Biochemist: The target is deoxyribose-phosphate aldolase from Aeromonas: MNDVTAFEPACATTEAAIRAIHLMDLTSLNDDDHDARIIALCHQAQTPVGNTAAVCIYPRFVGLARLTLAAQGTPEVKVATVVNFPHGDDDLATVLAETRAALADGADEIDLVIPWRALMAGDEAPARALVRGCKALCGARVLKVIIESGELQEPALIRAASLLAILNAKGDSLRRRWEGVPFRI

The starting binder is this 71-residue miniprotein: QERYILREVVDDEEYEEELTEDEAKEILKQIREFLGLENSDNISFEMKPDGHLITHSSDSYMEIYPKDEEF

The two are predicted to dock like this:
């Protein structure tokens, strides 16, 4: 019998690590990603201390990830994918088409890169349109917005982009992916 | 070395705690161990070396980042 409550974390760091596993989007977004790598990633999502919350992969692998997670007995692990990634363009029609296709392929979550270059130029309209449009397509499914704080850099601009994402995603998860803040070990 | 912040939101309730560098390293080490990454040459693990944003929903997530990089 697997009894997760029987874990005896040695200290607070172990408890934090276990919580991190359960909240994690286990991610592979490499140019040379291929089927075997994605299958292995899905296997890694099932750990001795429980499953990661999601795997995050390129849109072309959404179907493979869903099938692999189901076959290994962890269908509850969510499949997240990216749109407007990595460039953060401001072409509404293209980004909405990407989002629609990924959802049709079975993505549970969409990670949208905000159009940070337009934001830096003082134009918020593309970001509002993309967030609202992608959220409308997602419906009850999760939209996460990648702010690209490492590119924006200015705290006031980062705060404005974050607030814009919250207001236009109607309270869905806000993600500051790729913040550029070092975690030096 | 500088201190780190572990920030966690659970059901919209925010918790923060300050970590030493050794504690932050130990958390990352144990995450890698649980994922089996320490012995795998064939899997990219996409936890960025500059910081970790671990998020699943708007009401439950965790971040670990250097204290002095905040605001």
């Amino acid at each position: 019998m697997n009894d997760v409550t029987a874990f005896e974390p040695a200290c607070a760091t172990t408890e934090a690590a276990i919580r991190a596993i359960h909240l994690m989007d286990l991610t592979s977004l490499n140019d040379d990603d291929h089927d075997a790598r994605i299958i292995a990633l899905c296997h890694q999502a099932q750990t001795p201390v429980g499953n990661t919350a999601a795997v995050c992969i390129y849109p072309r692998f959404v179907g493979l990830a869903r099938l692999t997670l189901a076959a290994q007995g962890t269908p509850e692990v969510k499949v997240a994918t990216v749109v407007n990634f990595p460039h953060g363009d401001d072409d509404l029609a293209t980004v909405l088409a990407e989002t629609r296709a990924a959802l049709a392929d079975g993505a549970d979550e969409i990670d949208l890169v905000i159009p940070w270059r337009a934001l830096m130029a003082g134009d918020e309209a593309p970001a509002r349109a993309l967030v609202r449009g992608c959220k409308a397509l997602c419906g009850a499914r999760v939209l996460k917005v990648i702010i690209e704080s490492g590119e924006l850099q200015e705290p006031a601009l980062i705060r404005a982009a974050s607030l814009l994402a919250i207001l236009n995603a109607k309270g869905d998860s806000l993600r500051r992916r790729w913040e550029g803040v070092p975690f030096r070990i | 070395q500088e201190r780190y912040i572990l920030r966690e939101v659970v059901d919209d309730e925010e918790y923060e705690e300050e970590l030493t560098e050794d504690e932050a390293k130990e958390i990352l080490k144990q995450i890698r161990e649980f994922l089996g990454l320490e012995n795998s040459d064939n899997i990219s693990f996409e936890m960025k070396p500059d910081g970790h944003l671990i998020t699943h929903s708007s009401d439950s997530y965790m971040e670990i980042y250097p204290k002095d990089e905040e605001f």

Where do they meet?

Structural biologist: The binder's helix lies against the target's helix running from Thr13 through Ala16, Ala17 and Ala20 to Ile21. Binder strands and loops reach target Arg19, Ala53 and Glu109. All structures and effects here come from prediction, not measurement, and real binding may differ.

Biochemist: The first mutant changes binder Met47 to Leu, Lys48 to Asp, His52 to Asn and Ile54 to Phe. What happens to binding?

Structural biologist: Predicted binding increases, and this becomes the working design. In a shifted pose, Phe54 reaches target Ala20, where Ile made no lasting contact, and binder His56 picks up target Leu23. Position 48 leaves target Trp178, while 47 and 52 remain uninvolved. A ring covering alanine's small nonpolar surface plausibly helps, but no replacement is tested alone.

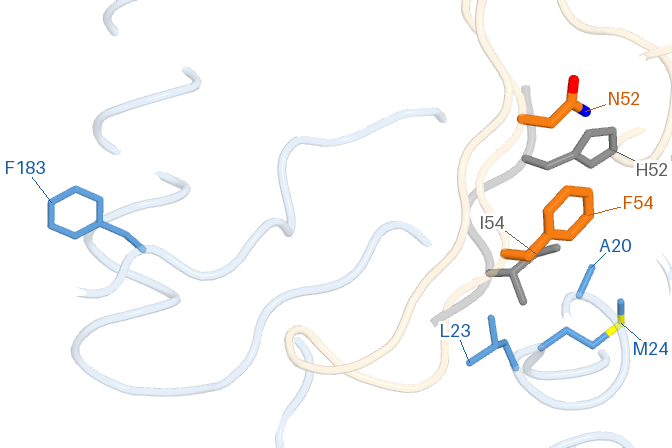
Ile54 to Phe and His52 to Asn near target Ala20 and Leu23, with old side chains gray, new ones orange and target residues blue. Only one of the repeated predictions is pictured each time, with dashes for its possible hydrogen bonds; the text goes by what most predictions agree on, which may be fewer bonds.

Biochemist: Do Ile27 to Tyr, Gln30 to Tyr, Phe54 to Met and Ser57 to Arg push affinity up or down?

Structural biologist: Down, in the model. Arg57 forms salt bridges with target Asp25 and Glu109, but sits near the target's positive Lys144. Both tyrosines keep their predecessors' contacts, while Met54 loses target Ala20. Repulsion and lost packing may outweigh the new charge pairs.

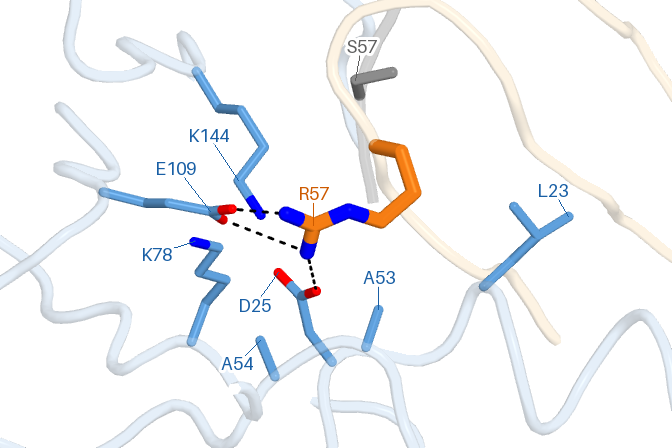
Ser57 to Arg, with target Asp25, Glu109 and Lys144.

Biochemist: Are Leu6 to Asp, Glu23 to Ser, Leu35 to Phe and Glu69 to Thr favourable?

Structural biologist: No, they are predicted to be very unfavourable, and no reliable pose emerges. Leu35 normally fits against target Ile21, Met24 and Leu26, where a rigid ring might not. Asp6 also puts charge where leucine grazed target Ala16. Without a pose, these are guesses.

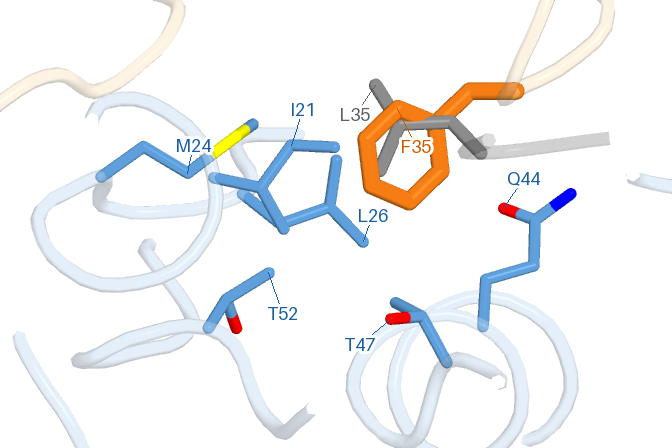
Leu35 to Phe, with target Ile21, Met24 and Leu26.

Biochemist: Which way does affinity shift with Asn42 to Asp, Ser44 to Asn, Ser57 to Lys and Glu63 to Ala?

Structural biologist: Upward, by prediction, so all four enter the working design. Asp42, in a loop, forms a salt bridge with target Arg37 that neutral Asn could not. The other three make no lasting target contact, so that charge pair is the likeliest explanation, though the pose also shifts.

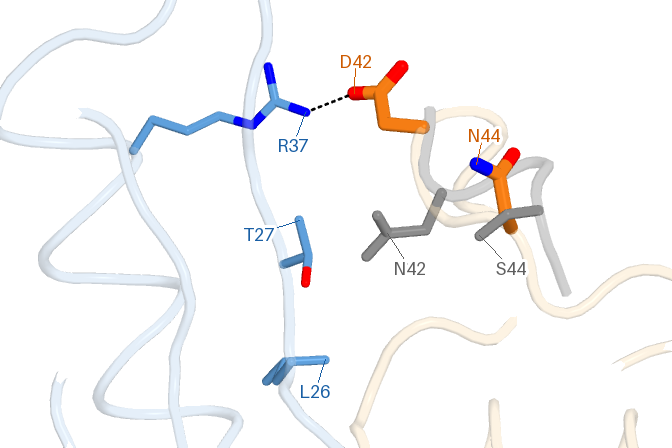
Asn42 to Asp and Ser44 to Asn, near target Arg37.

Biochemist: Is binding better after Glu8 to Met, Glu26 to Asp, Ile27 to Val and Leu37 to Asn?

Structural biologist: Not better; it is computed to be about the same, so the working design stays. Met8 still lies against target Arg19 but gives up the salt bridge. Asp26 hydrogen-bonds to target Thr13, and Val27 retains isoleucine's contacts with target Thr13, Ala16 and Ala17. Gains and losses may cancel.

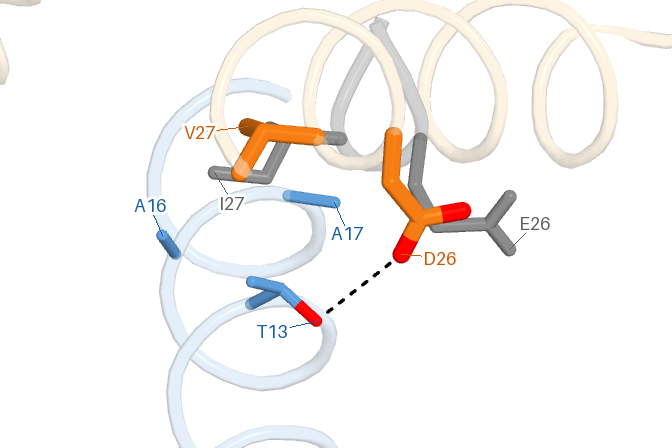
Ile27 to Val and Glu26 to Asp, with target Thr13, Ala16 and Ala17.

Biochemist: What happens with Glu23 to Asp, Leu35 to Met, Leu37 to Ala and Phe54 to Trp?

Structural biologist: Expected binding decreases. Met35 touches more of the target, adding Met24 and Thr47, but Trp54 leaves target Ala20 for Leu174 and Arg176. The larger ring may not fit where phenylalanine does.

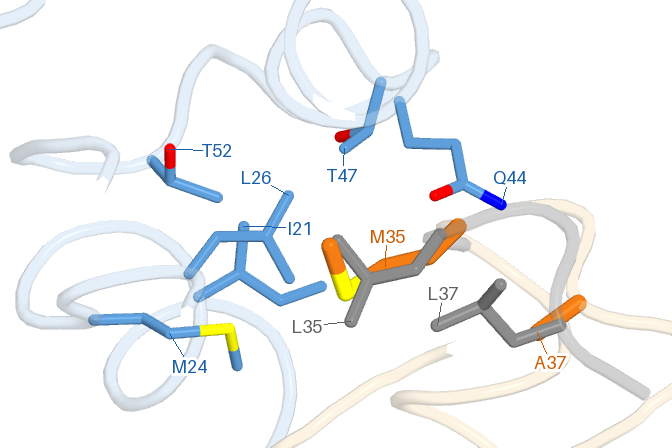
Leu35 to Met and Leu37 to Ala, near target Ile21, Met24 and Thr47.

Biochemist: Up or down for Ile31 to Gln, Phe34 to Arg, Leu53 to Glu and Thr55 to Val?

Structural biologist: Far down in the prediction, with no trustworthy pose. Binder Ile31 covers target Ala17 and Ala20, and Phe34 covers target Ala17, Ile18, Ile21 and Val49. That nonpolar patch offers polar groups little to replace the water they would shed, which probably explains the loss.

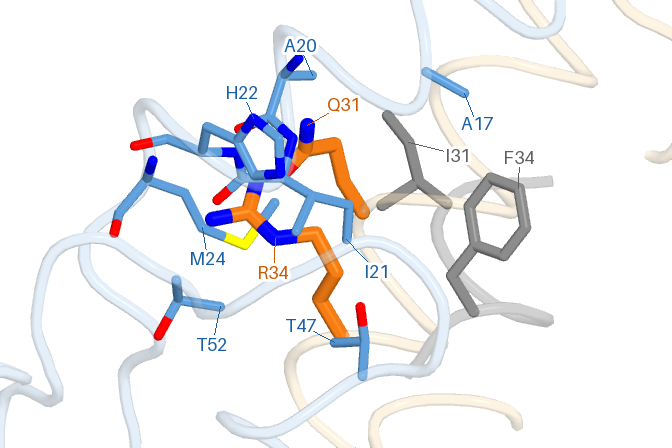
Phe34 to Arg and Ile31 to Gln, overlaid on the earlier pose beside target Ala17, Ala20 and Ile21.

Biochemist: Is a mutant with Leu6 to Ala, Ile31 to Ala, Leu37 to Ala and Leu53 to Phe favourable?

Structural biologist: No, it is modelled as much worse. Ala31 touches target Ile21 instead of Ala17 and Ala20, and Phe53 merely brushes target Gly180. Trimming three large nonpolar side chains could leave gaps at the interface or loosen the binder's own fold.

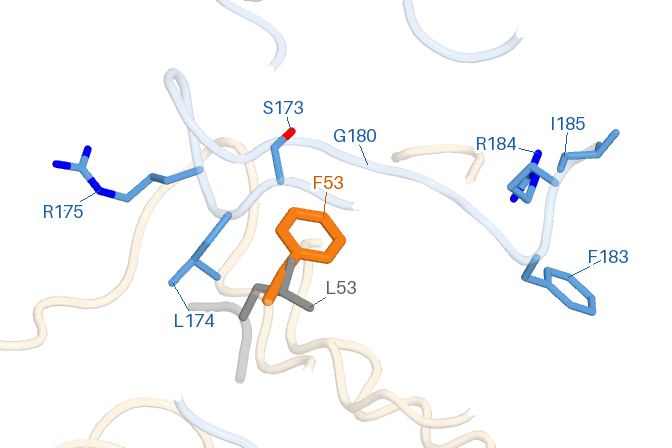
Leu53 to Phe, near target Gly180 and Phe183.

Biochemist: In which direction do Glu26 to Asp, Ile27 to Ala, Gln30 to His and Asp42 to Leu move affinity?

Structural biologist: Downward; predicted affinity drops. His30 preserves the hydrogen bond to target Thr14, but Ala27 no longer reaches target Ala16 and Ala17, as valine could. Leu42 rests against target Arg37 without pairing with its charge. Either loss could matter.

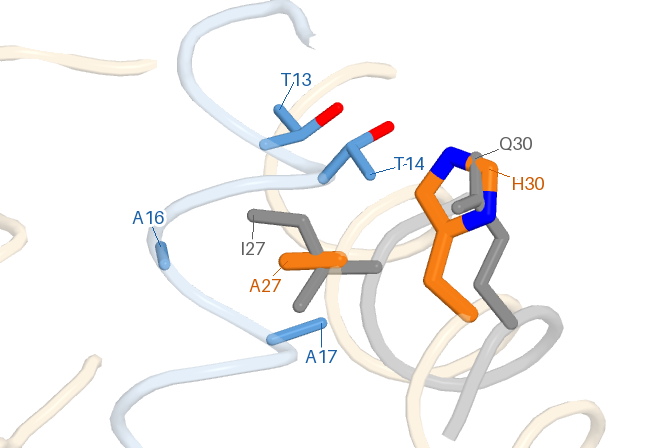
Gln30 to His and Ile27 to Ala, with target Thr13, Thr14, Ala16 and Ala17.

Biochemist: Is binding better after Ile31 to Lys, Ile43 to Thr, Leu53 to Ala and Phe54 to Met?

Structural biologist: It's worse, in the model. Lys31 moves to target Ile21 and Met24, and Met54 to target Trp178 and Phe183, so both abandon target Ala20. As the pose shifts, binder His56 loses its hydrogen bonds to target Asp25 and Glu109. Changes in nonpolar packing seem to disturb the polar contacts too.

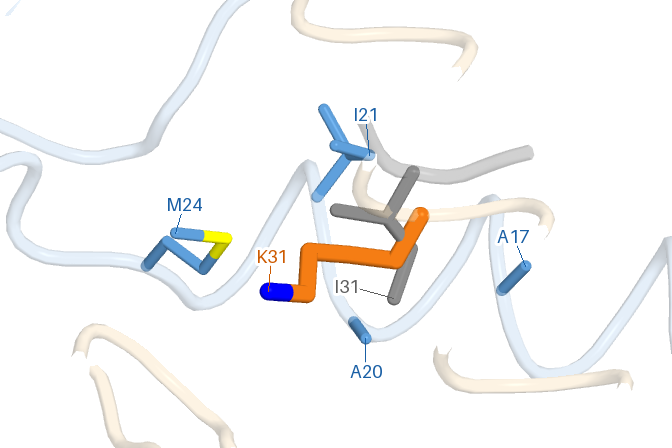
Ile31 to Lys, with target Ala17, Ala20, Ile21 and Met24.

Biochemist: What follows from Glu17 to His, Ile27 to Tyr, Phe34 to Leu and Ser58 to Arg?

Structural biologist: Computed binding decreases. Leu34 loses target Ile18, and Arg58 brings positive charge near target Arg176. Tyr27 reaches target Ala20 while binder Ile31 and Phe54 lose it, so its bulk may displace useful packing.

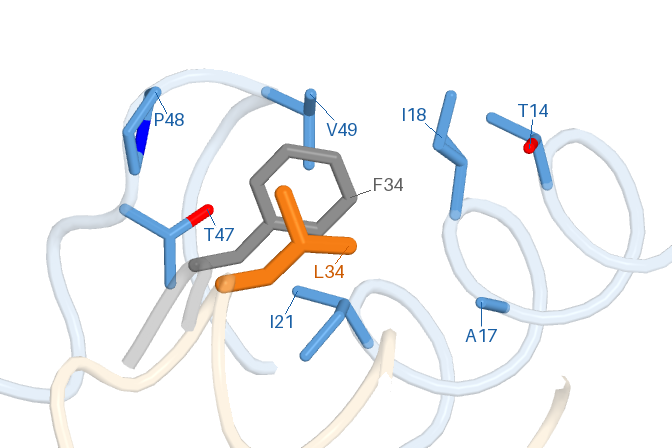
Phe34 to Leu, with target Ala17, Ile18, Ile21 and Val49.

Biochemist: Do Glu17 to Gln, Leu53 to Glu, Phe54 to Pro and Met62 to Gly raise or lower affinity?

Structural biologist: They lower predicted affinity sharply, and the binder sits differently. Pro54 has no stable target contact, and Gly62 loses methionine's packing on target Ala16, Arg19 and Ala20. Both lie in strands, which proline and glycine tend to destabilize.

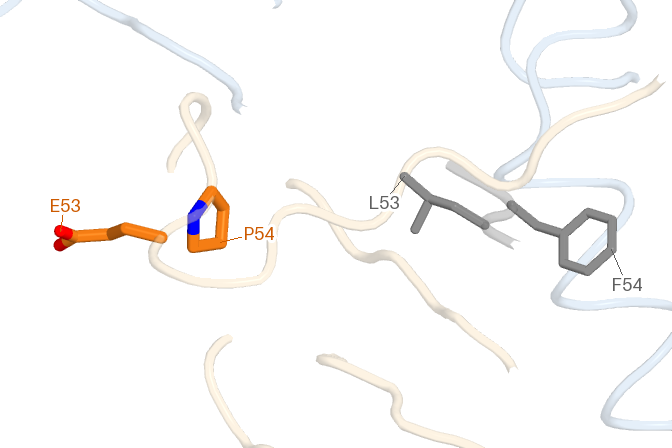
Phe54 to Pro and Leu53 to Glu, with the old binder overlaid on the new pose and no target residue close enough to draw.

Biochemist: Are Leu6 to Glu, Glu23 to Asp, Phe54 to Leu and Phe71 to Asn favourable changes?

Structural biologist: No, highly unfavourable by prediction, with another change of pose. Asp23 still touches target Thr13, but Leu54 loses target Ala20 and Glu6 no longer grazes target Ala16. Those losses alone hardly explain so large a drop.

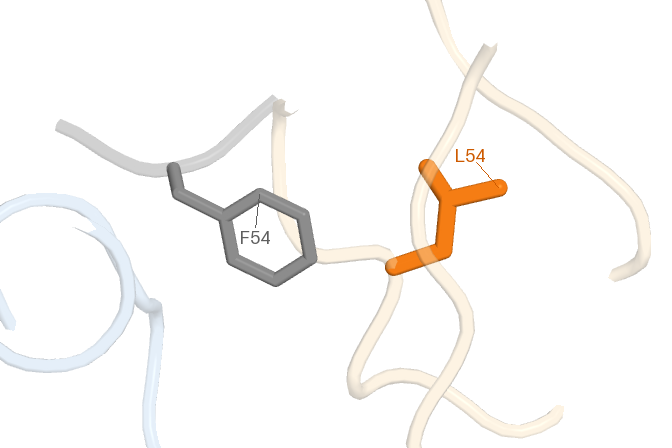
Phe54 to Leu, with the old binder overlaid on the new pose and no target residue within drawing range.

Biochemist: Where does affinity go with Thr55 to Val, His56 to Pro, Ser58 to Gly and Met62 to Leu?

Structural biologist: Steeply downward, the model suggests. His56 makes a backbone hydrogen bond with target Leu23 and also bonds to target Asp25 and Glu109. Proline, lacking both a backbone NH and a polar side chain, loses all of these. Leu62 keeps methionine's contacts and Val55 gains packing, so Pro56 is the main suspect.

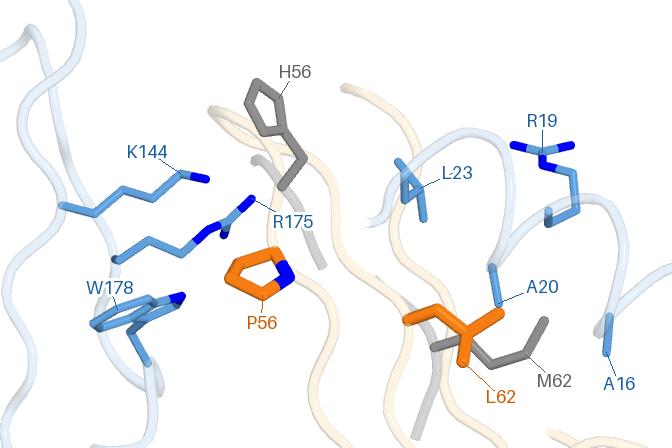
His56 to Pro and Met62 to Leu, near target Ala16, Arg19, Ala20 and Leu23.

Biochemist: Is binding better with Leu35 to Thr, Leu53 to Tyr, Thr55 to Tyr and Phe71 to Glu?

Structural biologist: No, it is expected to be worse. The shorter Thr35 keeps target Leu26 but loses Ile21, and binder Phe34 slips off target Ala17 and Ile18. Tyr53 gains target Arg177 and Trp178, apparently without making up for that.

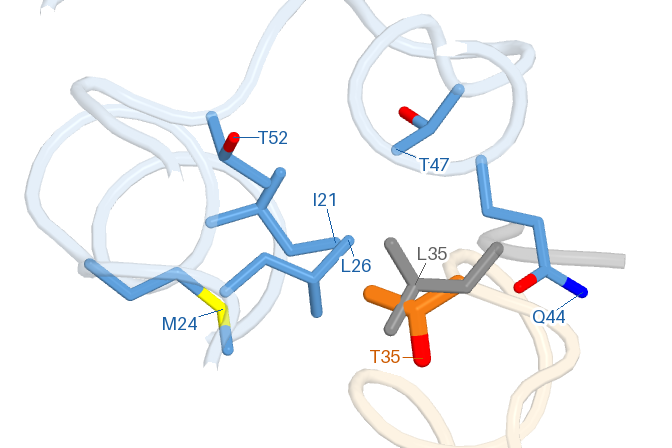
Leu35 to Thr, with target Ile21, Met24 and Leu26.

Biochemist: What happens after Ile27 to Leu, Phe34 to Trp, Leu35 to Thr and Tyr61 to Thr?

Structural biologist: Predicted binding decreases greatly. Trp34 adds target Thr14 and Pro48, but Leu27 retains only target Ala17, Thr35 again misses target Ile21, and binder His56 loses target Asp25. The bigger ring may unseat its neighbours, though its effect isn't isolated.

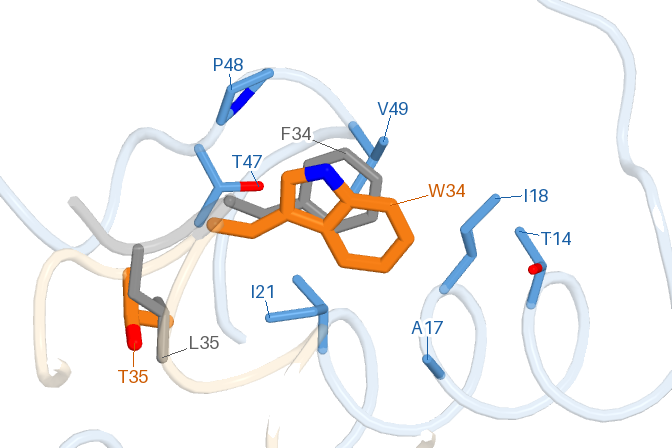
Phe34 to Trp and Leu35 to Thr, near target Ile18, Ile21, Pro48 and Val49.

Biochemist: Up or down with His56 to Tyr, Lys57 to Ser, Ser58 to Gly and Met62 to Leu?

Structural biologist: Down, as modelled. Tyr56 keeps the backbone bond with target Leu23 and adds one to Lys144, but loses target Asp25 and Glu109. Leu62 now touches only target Ala20. The retained backbone bond may be why this fares less poorly than the Pro56 mutant.

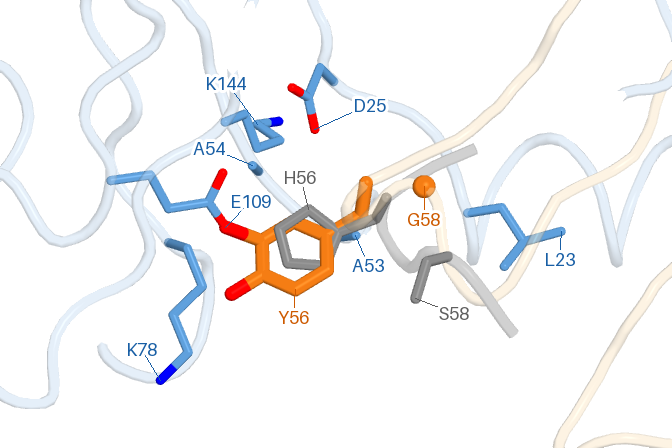
His56 to Tyr and Ser58 to Gly, near target Leu23, Asp25, Glu109 and Lys144.

Biochemist: Which design is best overall?

Structural biologist: The fourth mutant, which includes the first one's replacements. It is predicted to bind better than the start, with a confidently modelled interface: QERYILREVVDDEEYEEELTEDEAKEILKQIREFLGLENSDDINFELDPDGNLFTHKSDSYMAIYPKDEEF

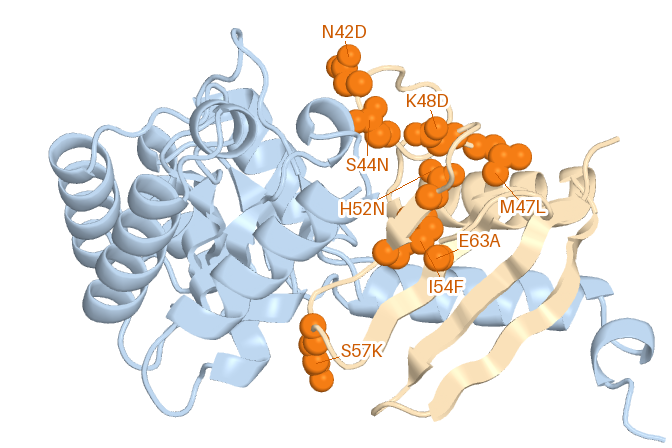
The final complex, with the target pale blue, the binder pale orange and side chains that differ from the start as orange spheres.

Biochemist: So what does this target want from a binder?

Structural biologist: The predictions favour closely fitted nonpolar side chains over the target's Ala16, Ala17, Ala20 and Ile21. On the binder, that means Ile or Val at 27, Ile31, Phe34 and Leu35 from the helix, with Phe54 and Met62 from the strands. Around them, they favour a hydrogen-bonding residue at 30 for target Thr14, Asp42 for target Arg37, and His56 for target Leu23, Asp25 and Glu109.

They argue against charged, polar or undersized residues on the nonpolar patch, bigger rings at 27, 34 or 54, proline at 54 or 56, and arginine near target Lys144 or Arg176. Since the replacements come in groups, these preferences are inferences, but extra contacts repeatedly fail to pay when the existing fit is disturbed.